# Antibody Fv variants against a PadR-family protein

The target was the transcription regulator PadR N-terminal domain-containing protein: MYDKSQMMRGTLEGCILKIISVETTYGYEIVMKLQDFGFEDMKEGTIYPLLVRLEKKKMISSEFRPSPLGPSRKYYSLTEAGGEQLREFESCWRSVSDTVESILMM

The starting antibody Fv: VH: QVQLQESGPGLVKPSETLSLTCTVSGFPVSESAWHWVRQAPGKGLEWLGVIDRDGVTNYNTPFTSRLTISVDTSKNQFSLKLSSVTAADTAVYYCARRYRITILHWGQGTLVTVSS VL: EIVLTQSPDFQSVTPKEKVTITCRASQSVAYFLHWYQQKPDQSPKLLIKHVYMLLSGIPSRFSGSGSGTDFTLTINSLEAEDAATYYCQQTLRFPITFGQGTKLEIK

Modelled complex:
């Protein structure tokens, strides 16, 4: 059986940027969304280092928001640079997808 | 296989607190998020709230002052308390498991009638 | 709060016909729109997640389409067992909301 998760890993940061671009959100919700769309083995421990890296690169920004009944949560929003990176990812993915489909149609 | 069963009084007096428990079988209550949803007779589904693995709750706006959702890990249960009820709170109450971003596992529902 | 408005509220349909139910969101929910089926005296059942992704075991006659604010559930050859109430739901942001429901009956 071919490992779908391995194939999808190269797209993970782009997918994270897209999720954040739709609505300001936090790490646990990002994990849940990734799992639901098909990153079935996704864990919080995998996502948080990626979020730290994206924030260091200034592709996303964060703020703490109070929760009504629990501790504050770190919420992420897309920066202007992150938006540009997301558009580049979308273009790159389209190019890769077209290449692979051309080869498979031989 | 995950099973959820609502339990609690079927009749509650106006102004009192509606209290329901959902017993979870086949899955640890501490490892998921859990919803309460209700449905007034002949009406649509109304989301009440959710409690996540870290105990953080989100309640639907009309219920923020009256609703409490909590978890008891020792009994593998989660519960709902809705204070100051009126006839408008008469409904079938469903407990449900959050699966990723959607709701996949539902209890059978239990009718609670608010009447004198 | 995101309001979901379904149309129609009620539809009486002949078996084997195509049925279309719409759901309109008061603001964009992107692809975070899901469809549930509820038969009389039963709990809701998730049919379709993320607009178009059928759950395992759901017949291929069910399909979904749309994005953003306008969504459609289609049943491409109605069976008697499809008589039920159908709800759309959004999960983009809290509070989670459902549409008011569309009841399908067989003629």
């Amino acid at each position: 059986m071919y490992d779908k998760s391995q194939m999808m890993r190269g797209t993970l940061e782009g997918c994270i940027l897209k999720i954040i671009s739709v609505e300001t959100t936090y790490g646990y919700e990002i994990v849940m969304k990734l799992q639901d769309f098909g990153f079935e083995d996704m864990k919080e421990g995998t996502i948080y280092p990626l979020l730290v890296r994206l924030e260091k690169k200034k592709m996303i920004s964060s703020e703490f928001r109070p929760s009504p009944l629990g501790p504050s949560r770190k919420y992420y929003s897309l920066t202007e640079a992150g938006g540009e990176q997301l558009r580049e990812f979308e273009s790159c993915w389209r190019s890769v997808s077209d290449t692979v489909e051309s080869i498979l149609m031989m | 296989q995950v099973q959820l069963q609502e339990s609690g009084p079927g009749l509650v007096k106006p102004s009192e607190t509606l209290s329901l428990t959902c017993t979870v079988s086949g899955f640890p209550v501490s490892e998921s998020a859990w919803h309460w949803v209700r449905q007034a007779p002949g009406k649509g589904l109304e989301w009440l709230g959710v409690i996540d693995r870290d105990g953080v709750t989100n309640y639907n706006t009309p219920f923020t002052s009256r609703l409490t959702i909590s978890v008891d890990t020792s009994k593998n249960q989660f519960s709902l308390k809705l204070s100051s009820v009126t006839a408008a709170d008469t409904a079938v109450y469903y407990c449900a498991r959050r699966y990723r971003i959607t709701i996949l596992h539902w209890g059978q529902g239990t009718l609670v009638t608010v009447s004198s | 709060e995101i309001v979901l408005t379904q149309s129609p509220d009620f539809q009486s349909v002949t078996p084997k016909e195509k049925v279309t139910i719409t759901c309109r969101a008061s603001q964009s929910v992107a692809y975070f729109l899901h469809w549930y089926q509820q038969k009389p005296d039963q709990s809701p059942k998730l049919l379709i997640k993320h607009v178009y992704m059928l759950l395992s075991g759901i017949p291929s006659r069910f399909s979904g389409s749309g994005s953003g604010t306008d969504f459609t559930l289609t049943i491409n050859s109605l069976e008697a067992e499809d008589a039920a109430t159908y709800y759309c739901q959004q999960t983009l942001r809290f509070p989670i909301t459902f549409g008011q429901g569309t009841k399908l009956e067989i003629k």

The site spanned a helical surface bearing target Val22, Tyr28, Glu29, Met32, Lys33, Gln35, Asp36 and Phe37, along with nearby loops and the strand residue Arg73. Numbering is sequential along each chain shown, and antibody residues are marked heavy or light. Every structure and outcome here reflects a computational prediction, not a laboratory measurement. Each variant was built on the baseline, the best design up to that point, and compared with it.

## 1. Valine in place of light Met53

Binding was modelled for valine in place of light Met53, which neither helped nor hurt. This CDR-L2 methionine only grazed target Asp36 and Phe37, and valine made no lasting contact, so there was apparently little to lose. Methionine was retained.

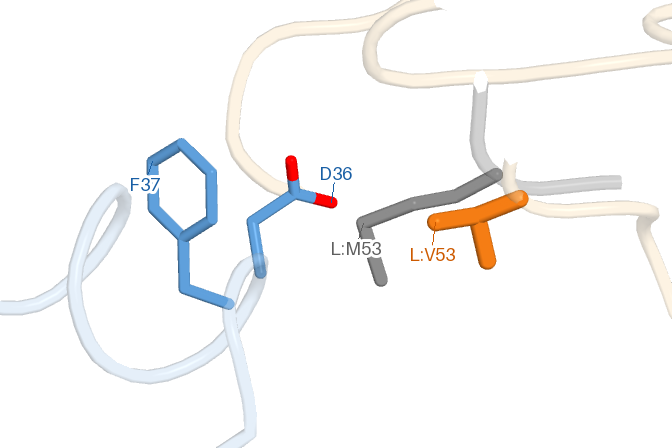
Valine (orange) in place of light Met53 (gray), with target Asp36 and Phe37 (blue). The close-ups each come from a single predicted structure, whose polar contacts are dashed; the text follows the consensus of the predictions, so the two can differ.

## 2. Tyrosine in place of light Phe32

With tyrosine in place of light Phe32, the binder showed a predicted gain in affinity. Both rings lay against target Lys33 and Phe37 from CDR-L1, so the contacts did not explain the gain. The added hydroxyl may have suited the partly polar surroundings of the lysine. This variant became the baseline.

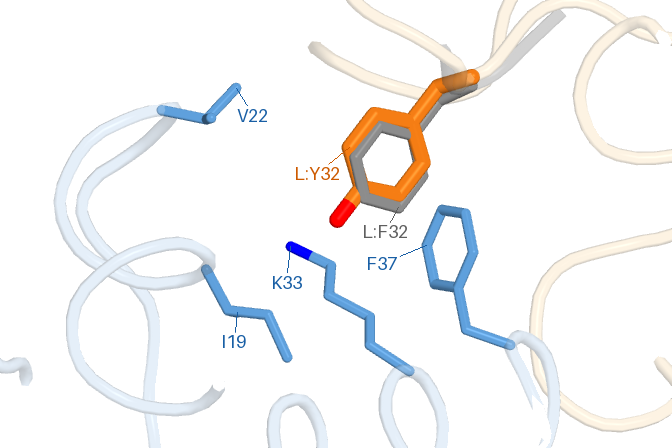
Tyrosine in place of light Phe32, with target Ile19, Val22, Lys33 and Phe37.

## 3. Asparagine in place of heavy Arg98

Once asparagine stood in place of heavy Arg98, the predicted interaction was severely undermined. The CDR-H3 arginine had formed a salt bridge with target Glu29, and without it the binder could not be placed reliably. Asparagine, short and neutral, probably lacked both the reach and the charge for that pairing. Arginine was kept.

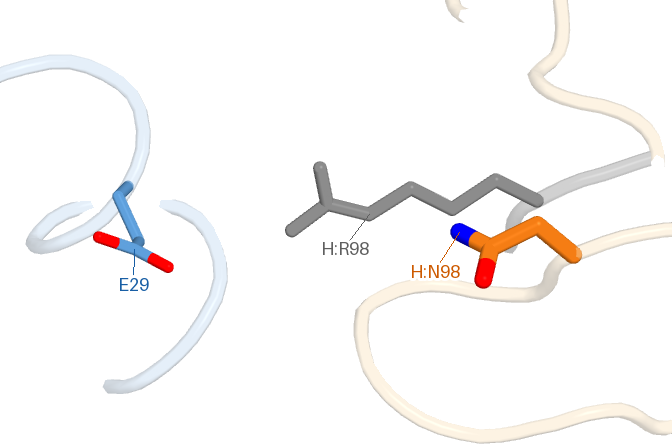
Asparagine in place of heavy Arg98, with target Glu29.

## 4. Tryptophan in place of heavy Asp54 and lysine in place of light His50

For tryptophan in place of heavy Asp54 together with lysine in place of light His50, computed binding was far weaker. The CDR-H2 aspartate had made a salt bridge with target Arg73, while the CDR-L2 histidine had hydrogen-bonded to target Asp36 and rested against it and Phe37.

No dependable complex emerged. Tryptophan traded a complementary charge for bulk, and lysine traded a compact ring for a flexible chain. Either or both could have been responsible, and neither was carried forward.

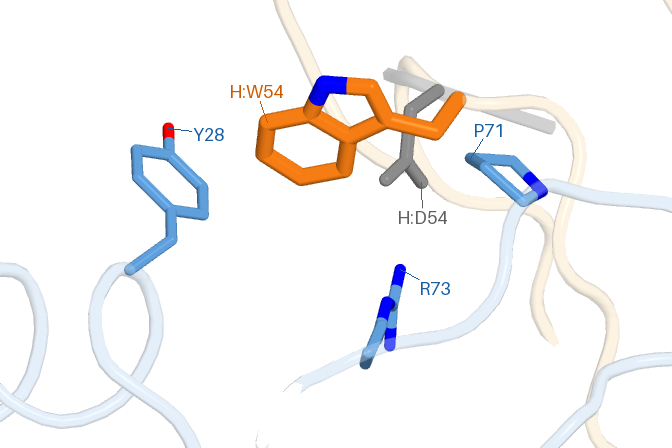
Tryptophan in place of heavy Asp54, overlaid on the earlier design's pose, with target Tyr28, Pro71 and Arg73.

## 5. Serine in place of heavy Arg100

Versus the baseline, the variant with serine in place of heavy Arg100 was predicted to be much the weaker binder. The CDR-H3 arginine had lain along target Met32, Gln35 and Asp36 and hydrogen-bonded to the Gln35 backbone. The variant's binding mode was uncertain, plausibly because serine was too short to cover that stretch of helix. The baseline stood.

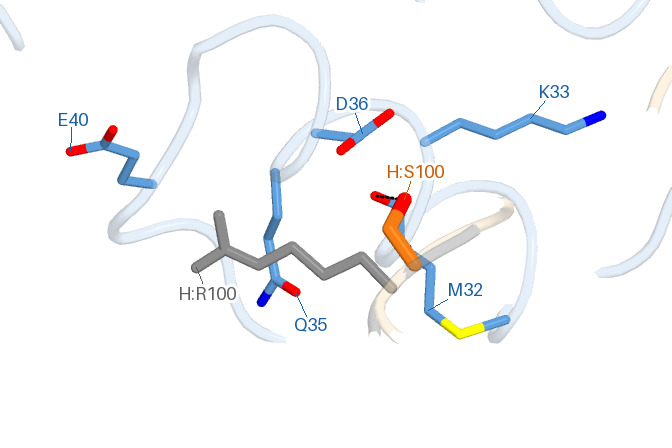
Serine in place of heavy Arg100, with target Met32, Lys33, Gln35, Asp36 and Glu40.

## 6. Valine in place of light Leu92

The variant with valine in place of light Leu92 performed far better than the baseline in the prediction. Both CDR-L3 side chains merely brushed target Val22 and Glu23, but light Ala30 and Tyr32 now packed against target Val22. The benefit was perhaps indirect, with the shorter side chain letting CDR-L1 settle closer. The change was carried forward.

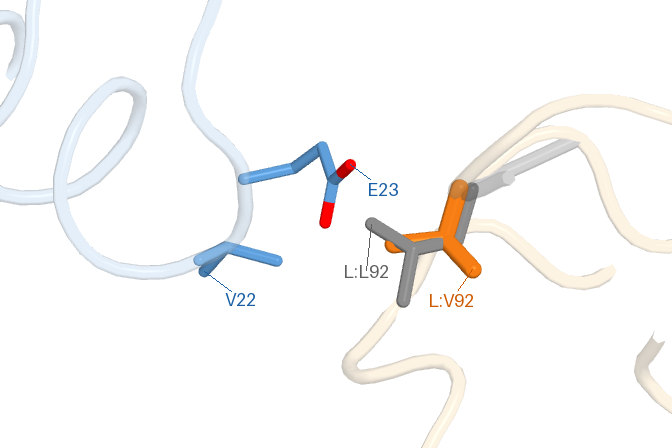
Valine in place of light Leu92, with target Val22 and Glu23.

## 7. Asparagine in place of light Arg93

Asparagine was evaluated in place of light Arg93, and it hurt predicted binding. The CDR-L3 arginine had leaned on target Glu23 and formed a salt bridge with it, whereas asparagine scarcely reached that loop residue. Losing the charge pair was the likely cost, and arginine stayed.

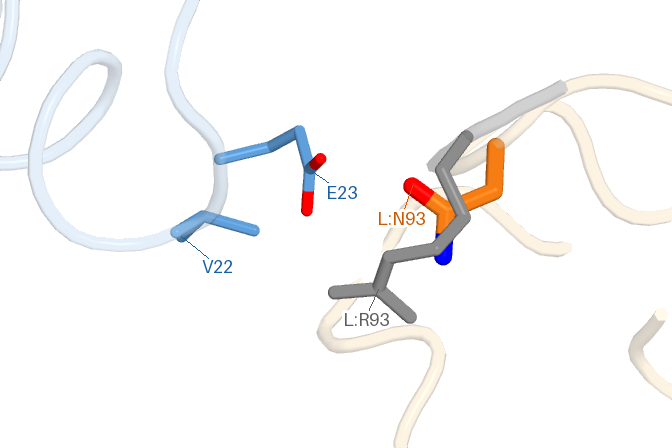
Asparagine in place of light Arg93, with target Val22 and Glu23.

## 8. Tyrosine in place of heavy Arg100

With tyrosine in place of heavy Arg100, the binder showed a large loss in predicted affinity. In this baseline, the arginine combined its helix packing and backbone hydrogen bond with a salt bridge to target Glu40. The variant had no well-defined position on the target. Size alone seemed insufficient, since a rigid, neutral ring offers neither arginine's flexibility nor its charge. The change was dropped.

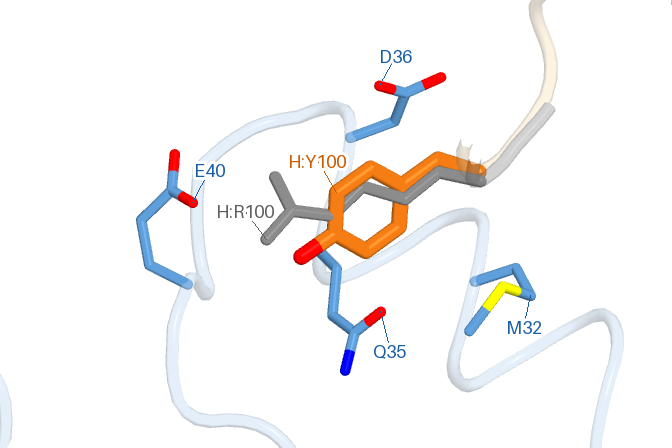
Tyrosine in place of heavy Arg100, overlaid on the earlier design's pose, with target Met32, Gln35, Asp36 and Glu40.

## 9. Leucine in place of heavy Tyr99

Once leucine was put in place of heavy Tyr99, the modelled interaction was weakened. Either residue had only marginal contact with target Asp36, but heavy Asp52 lost its packing against target Arg73. The aromatic ring may have supported the binding loops from within CDR-H3, although its direct contacts gave no explanation. Tyrosine was retained.

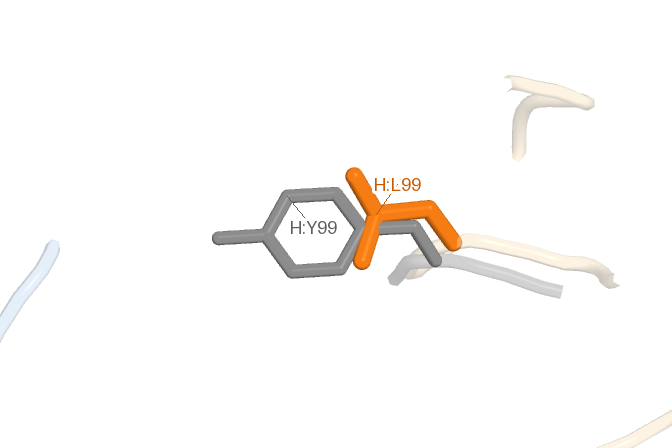
Leucine in place of heavy Tyr99, with no target residue near enough to be drawn.

## 10. Glutamine in place of heavy Ile101

For glutamine in place of heavy Ile101, computed binding was far weaker. The CDR-H3 isoleucine had nestled against target Met32, Lys33 and Asp36, with its backbone hydrogen-bonded to Asp36. No trustworthy arrangement was found for the variant. A polar amide was probably a poor partner for the methionine and the hydrocarbon stem of the lysine. Isoleucine was kept.

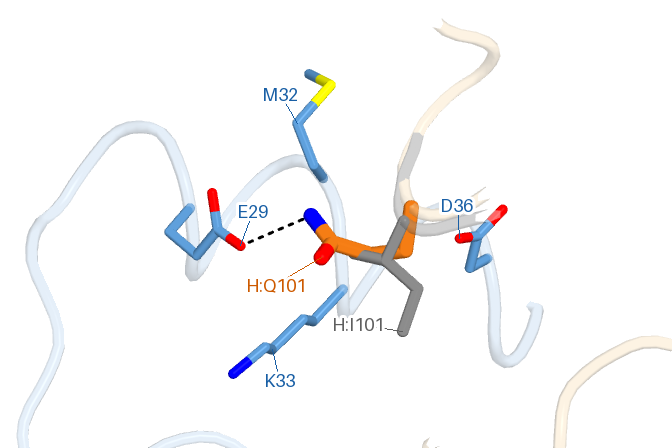
Glutamine in place of heavy Ile101, with target Glu29, Met32, Lys33 and Asp36.

## 11. Lysine in place of heavy Arg100

Versus the baseline, the variant with lysine in place of heavy Arg100 was expected to be the weaker binder. Lysine still lay against target Gln35 and Asp36, but lost the Met32 contact, the hydrogen bond to the Gln35 backbone and the Glu40 salt bridge. New packing of light Lys49 against target Asp36 did not make up the difference.

The penalty was milder than with serine or tyrosine, suggesting that a long, positive side chain did part of the job and arginine's guanidinium group did the rest. Arginine remained.

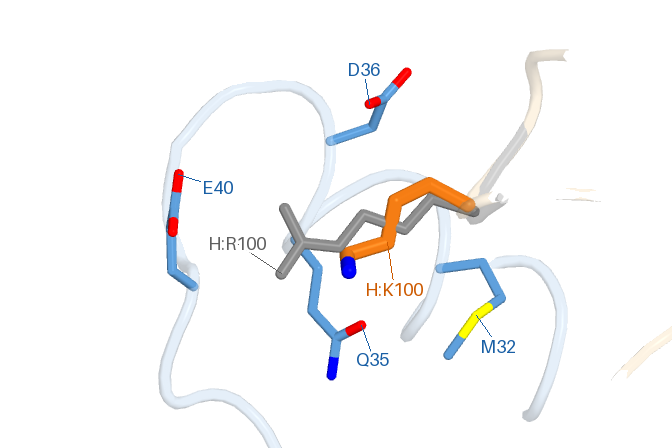
Lysine in place of heavy Arg100, with target Met32, Gln35, Asp36 and Glu40.

## 12. Asparagine in place of light Thr91

As modelled, the variant with asparagine in place of light Thr91 performed better than the baseline. Neither CDR-L3 residue touched the target consistently, but the heavy chain's contacts shifted. Heavy Arg100 gained hydrogen bonds to target Gln35 and the Glu40 backbone, and heavy Asp54 took over from heavy Asp52 in packing against target Arg73. Heavy Asp52 also lost a hydrogen bond to target Tyr26, and heavy Arg53 a salt bridge to target Glu44.

An indirect adjustment of the loops was plausible, though this mixed exchange did not clearly account for the gain. The variant became the baseline.

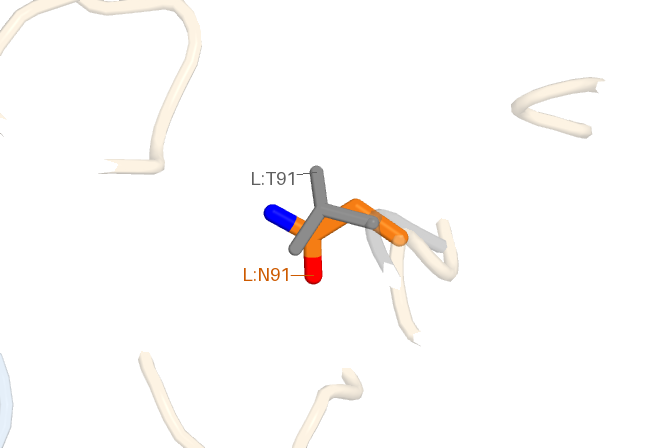
Asparagine in place of light Thr91, with no target residue close enough to be shown.

## 13. Glycine in place of heavy Arg53

Glycine was evaluated in place of heavy Arg53, and it hurt predicted binding. The CDR-H2 arginine had rested on target Tyr28, a contact glycine could not keep. The backbone hydrogen bond between heavy Asp54 and target Leu69 also disappeared, although the heavy Ile101 backbone gained one to target Asp36. Glycine may have loosened the loop as well as removing packing. The baseline was unchanged.

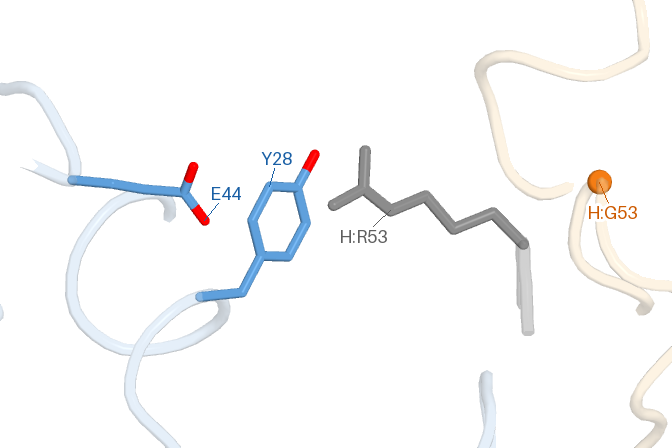
Glycine in place of heavy Arg53, with target Tyr28 and Glu44.

## 14. Glutamine in place of heavy Val56

With glutamine in place of heavy Val56, predicted affinity was about level with the baseline. The CDR-H2 valine had sat against target Ser67 and Arg73; glutamine met Pro68 and Arg73 and hydrogen-bonded to the latter. Heavy Asp54 meanwhile lost its packing against target Arg73, so gains and losses may have cancelled. Valine was retained.

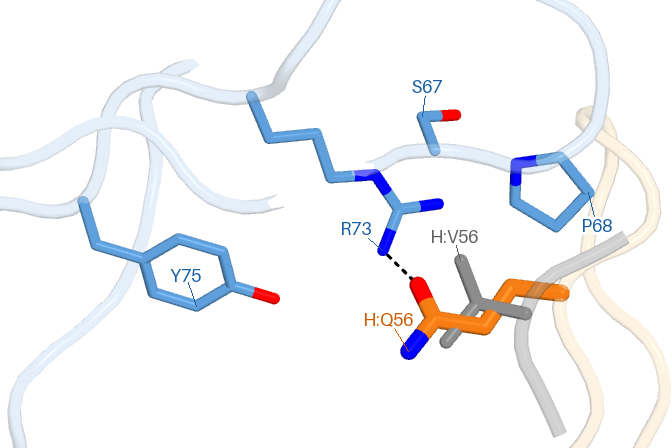
Glutamine in place of heavy Val56, with target Ser67, Pro68, Arg73 and Tyr75.

## 15. Phenylalanine in place of heavy Ala33 and alanine in place of light Tyr31

Once phenylalanine stood in place of heavy Ala33 and alanine in place of light Tyr31, the predicted interaction was strengthened. In CDR-H1, alanine had made no persistent contact, whereas phenylalanine reached target Tyr28 and Glu29. In CDR-L1, the new alanine still met target Phe37, as tyrosine had. The added ring may have filled unused space, but neither change was tested alone, so the gain belonged to the pair. Both were kept.

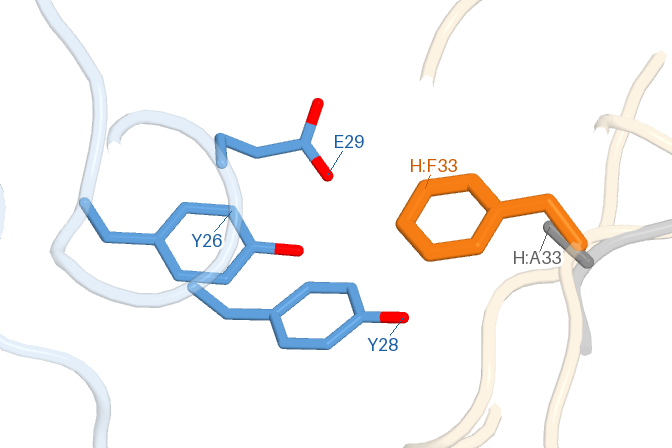
Phenylalanine in place of heavy Ala33, with target Tyr26, Tyr28 and Glu29.

## The resulting design and the target's preferences

The best design overall: VH: QVQLQESGPGLVKPSETLSLTCTVSGFPVSESFWHWVRQAPGKGLEWLGVIDRDGVTNYNTPFTSRLTISVDTSKNQFSLKLSSVTAADTAVYYCARRYRITILHWGQGTLVTVSS VL: EIVLTQSPDFQSVTPKEKVTITCRASQSVAAYLHWYQQKPDQSPKLLIKHVYMLLSGIPSRFSGSGSGTDFTLTINSLEAEDAATYYCQQNVRFPITFGQGTKLEIK

It differed from the start in carrying heavy Phe33 and light Ala31, Tyr32, Asn91 and Val92. Its interface was modelled with confidence, and its predicted binding was far better than that of the starting Fv.

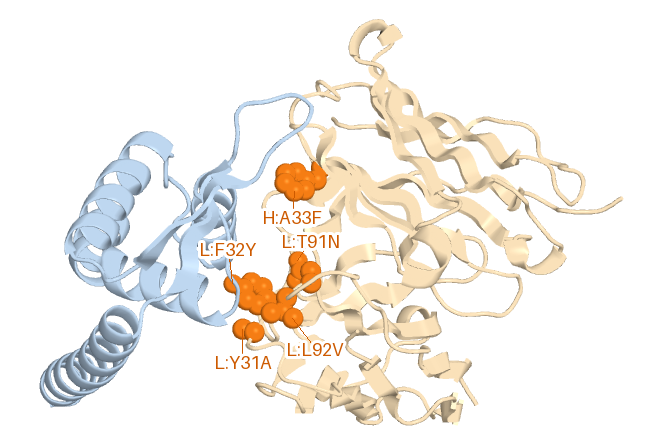
The whole final complex, with the target pale blue, the binder pale orange and the side chains that differ from the start as orange spheres.

The predictions favored a CDR-H3 anchored on the target's helical surface: arginine at heavy 98 for target Glu29, arginine at heavy 100 for Gln35 through Glu40, and a hydrophobic isoleucine at heavy 101 against Met32 and Lys33. Around this core, they favored light Arg93 opposite target Glu23, heavy Arg53 against target Tyr28, and tyrosine at light 32 among target Val22, Lys33 and Phe37. The best model also paired heavy Asp52 and Asp54 with target Arg73, light Lys49 and His50 with target Asp36, and heavy Phe33 with target Tyr28, though none of these was tested singly.

Positions with little direct contact mattered too, with valine preferred at light 92, asparagine at light 91 and tyrosine at heavy 99. Light 53 and heavy 56 each tolerated the one alternative tried. The predictions argued against removing charges that faced acidic target residues, treating lysine as equivalent to arginine at heavy 100, making heavy 101 polar, or reducing heavy 53 to glycine.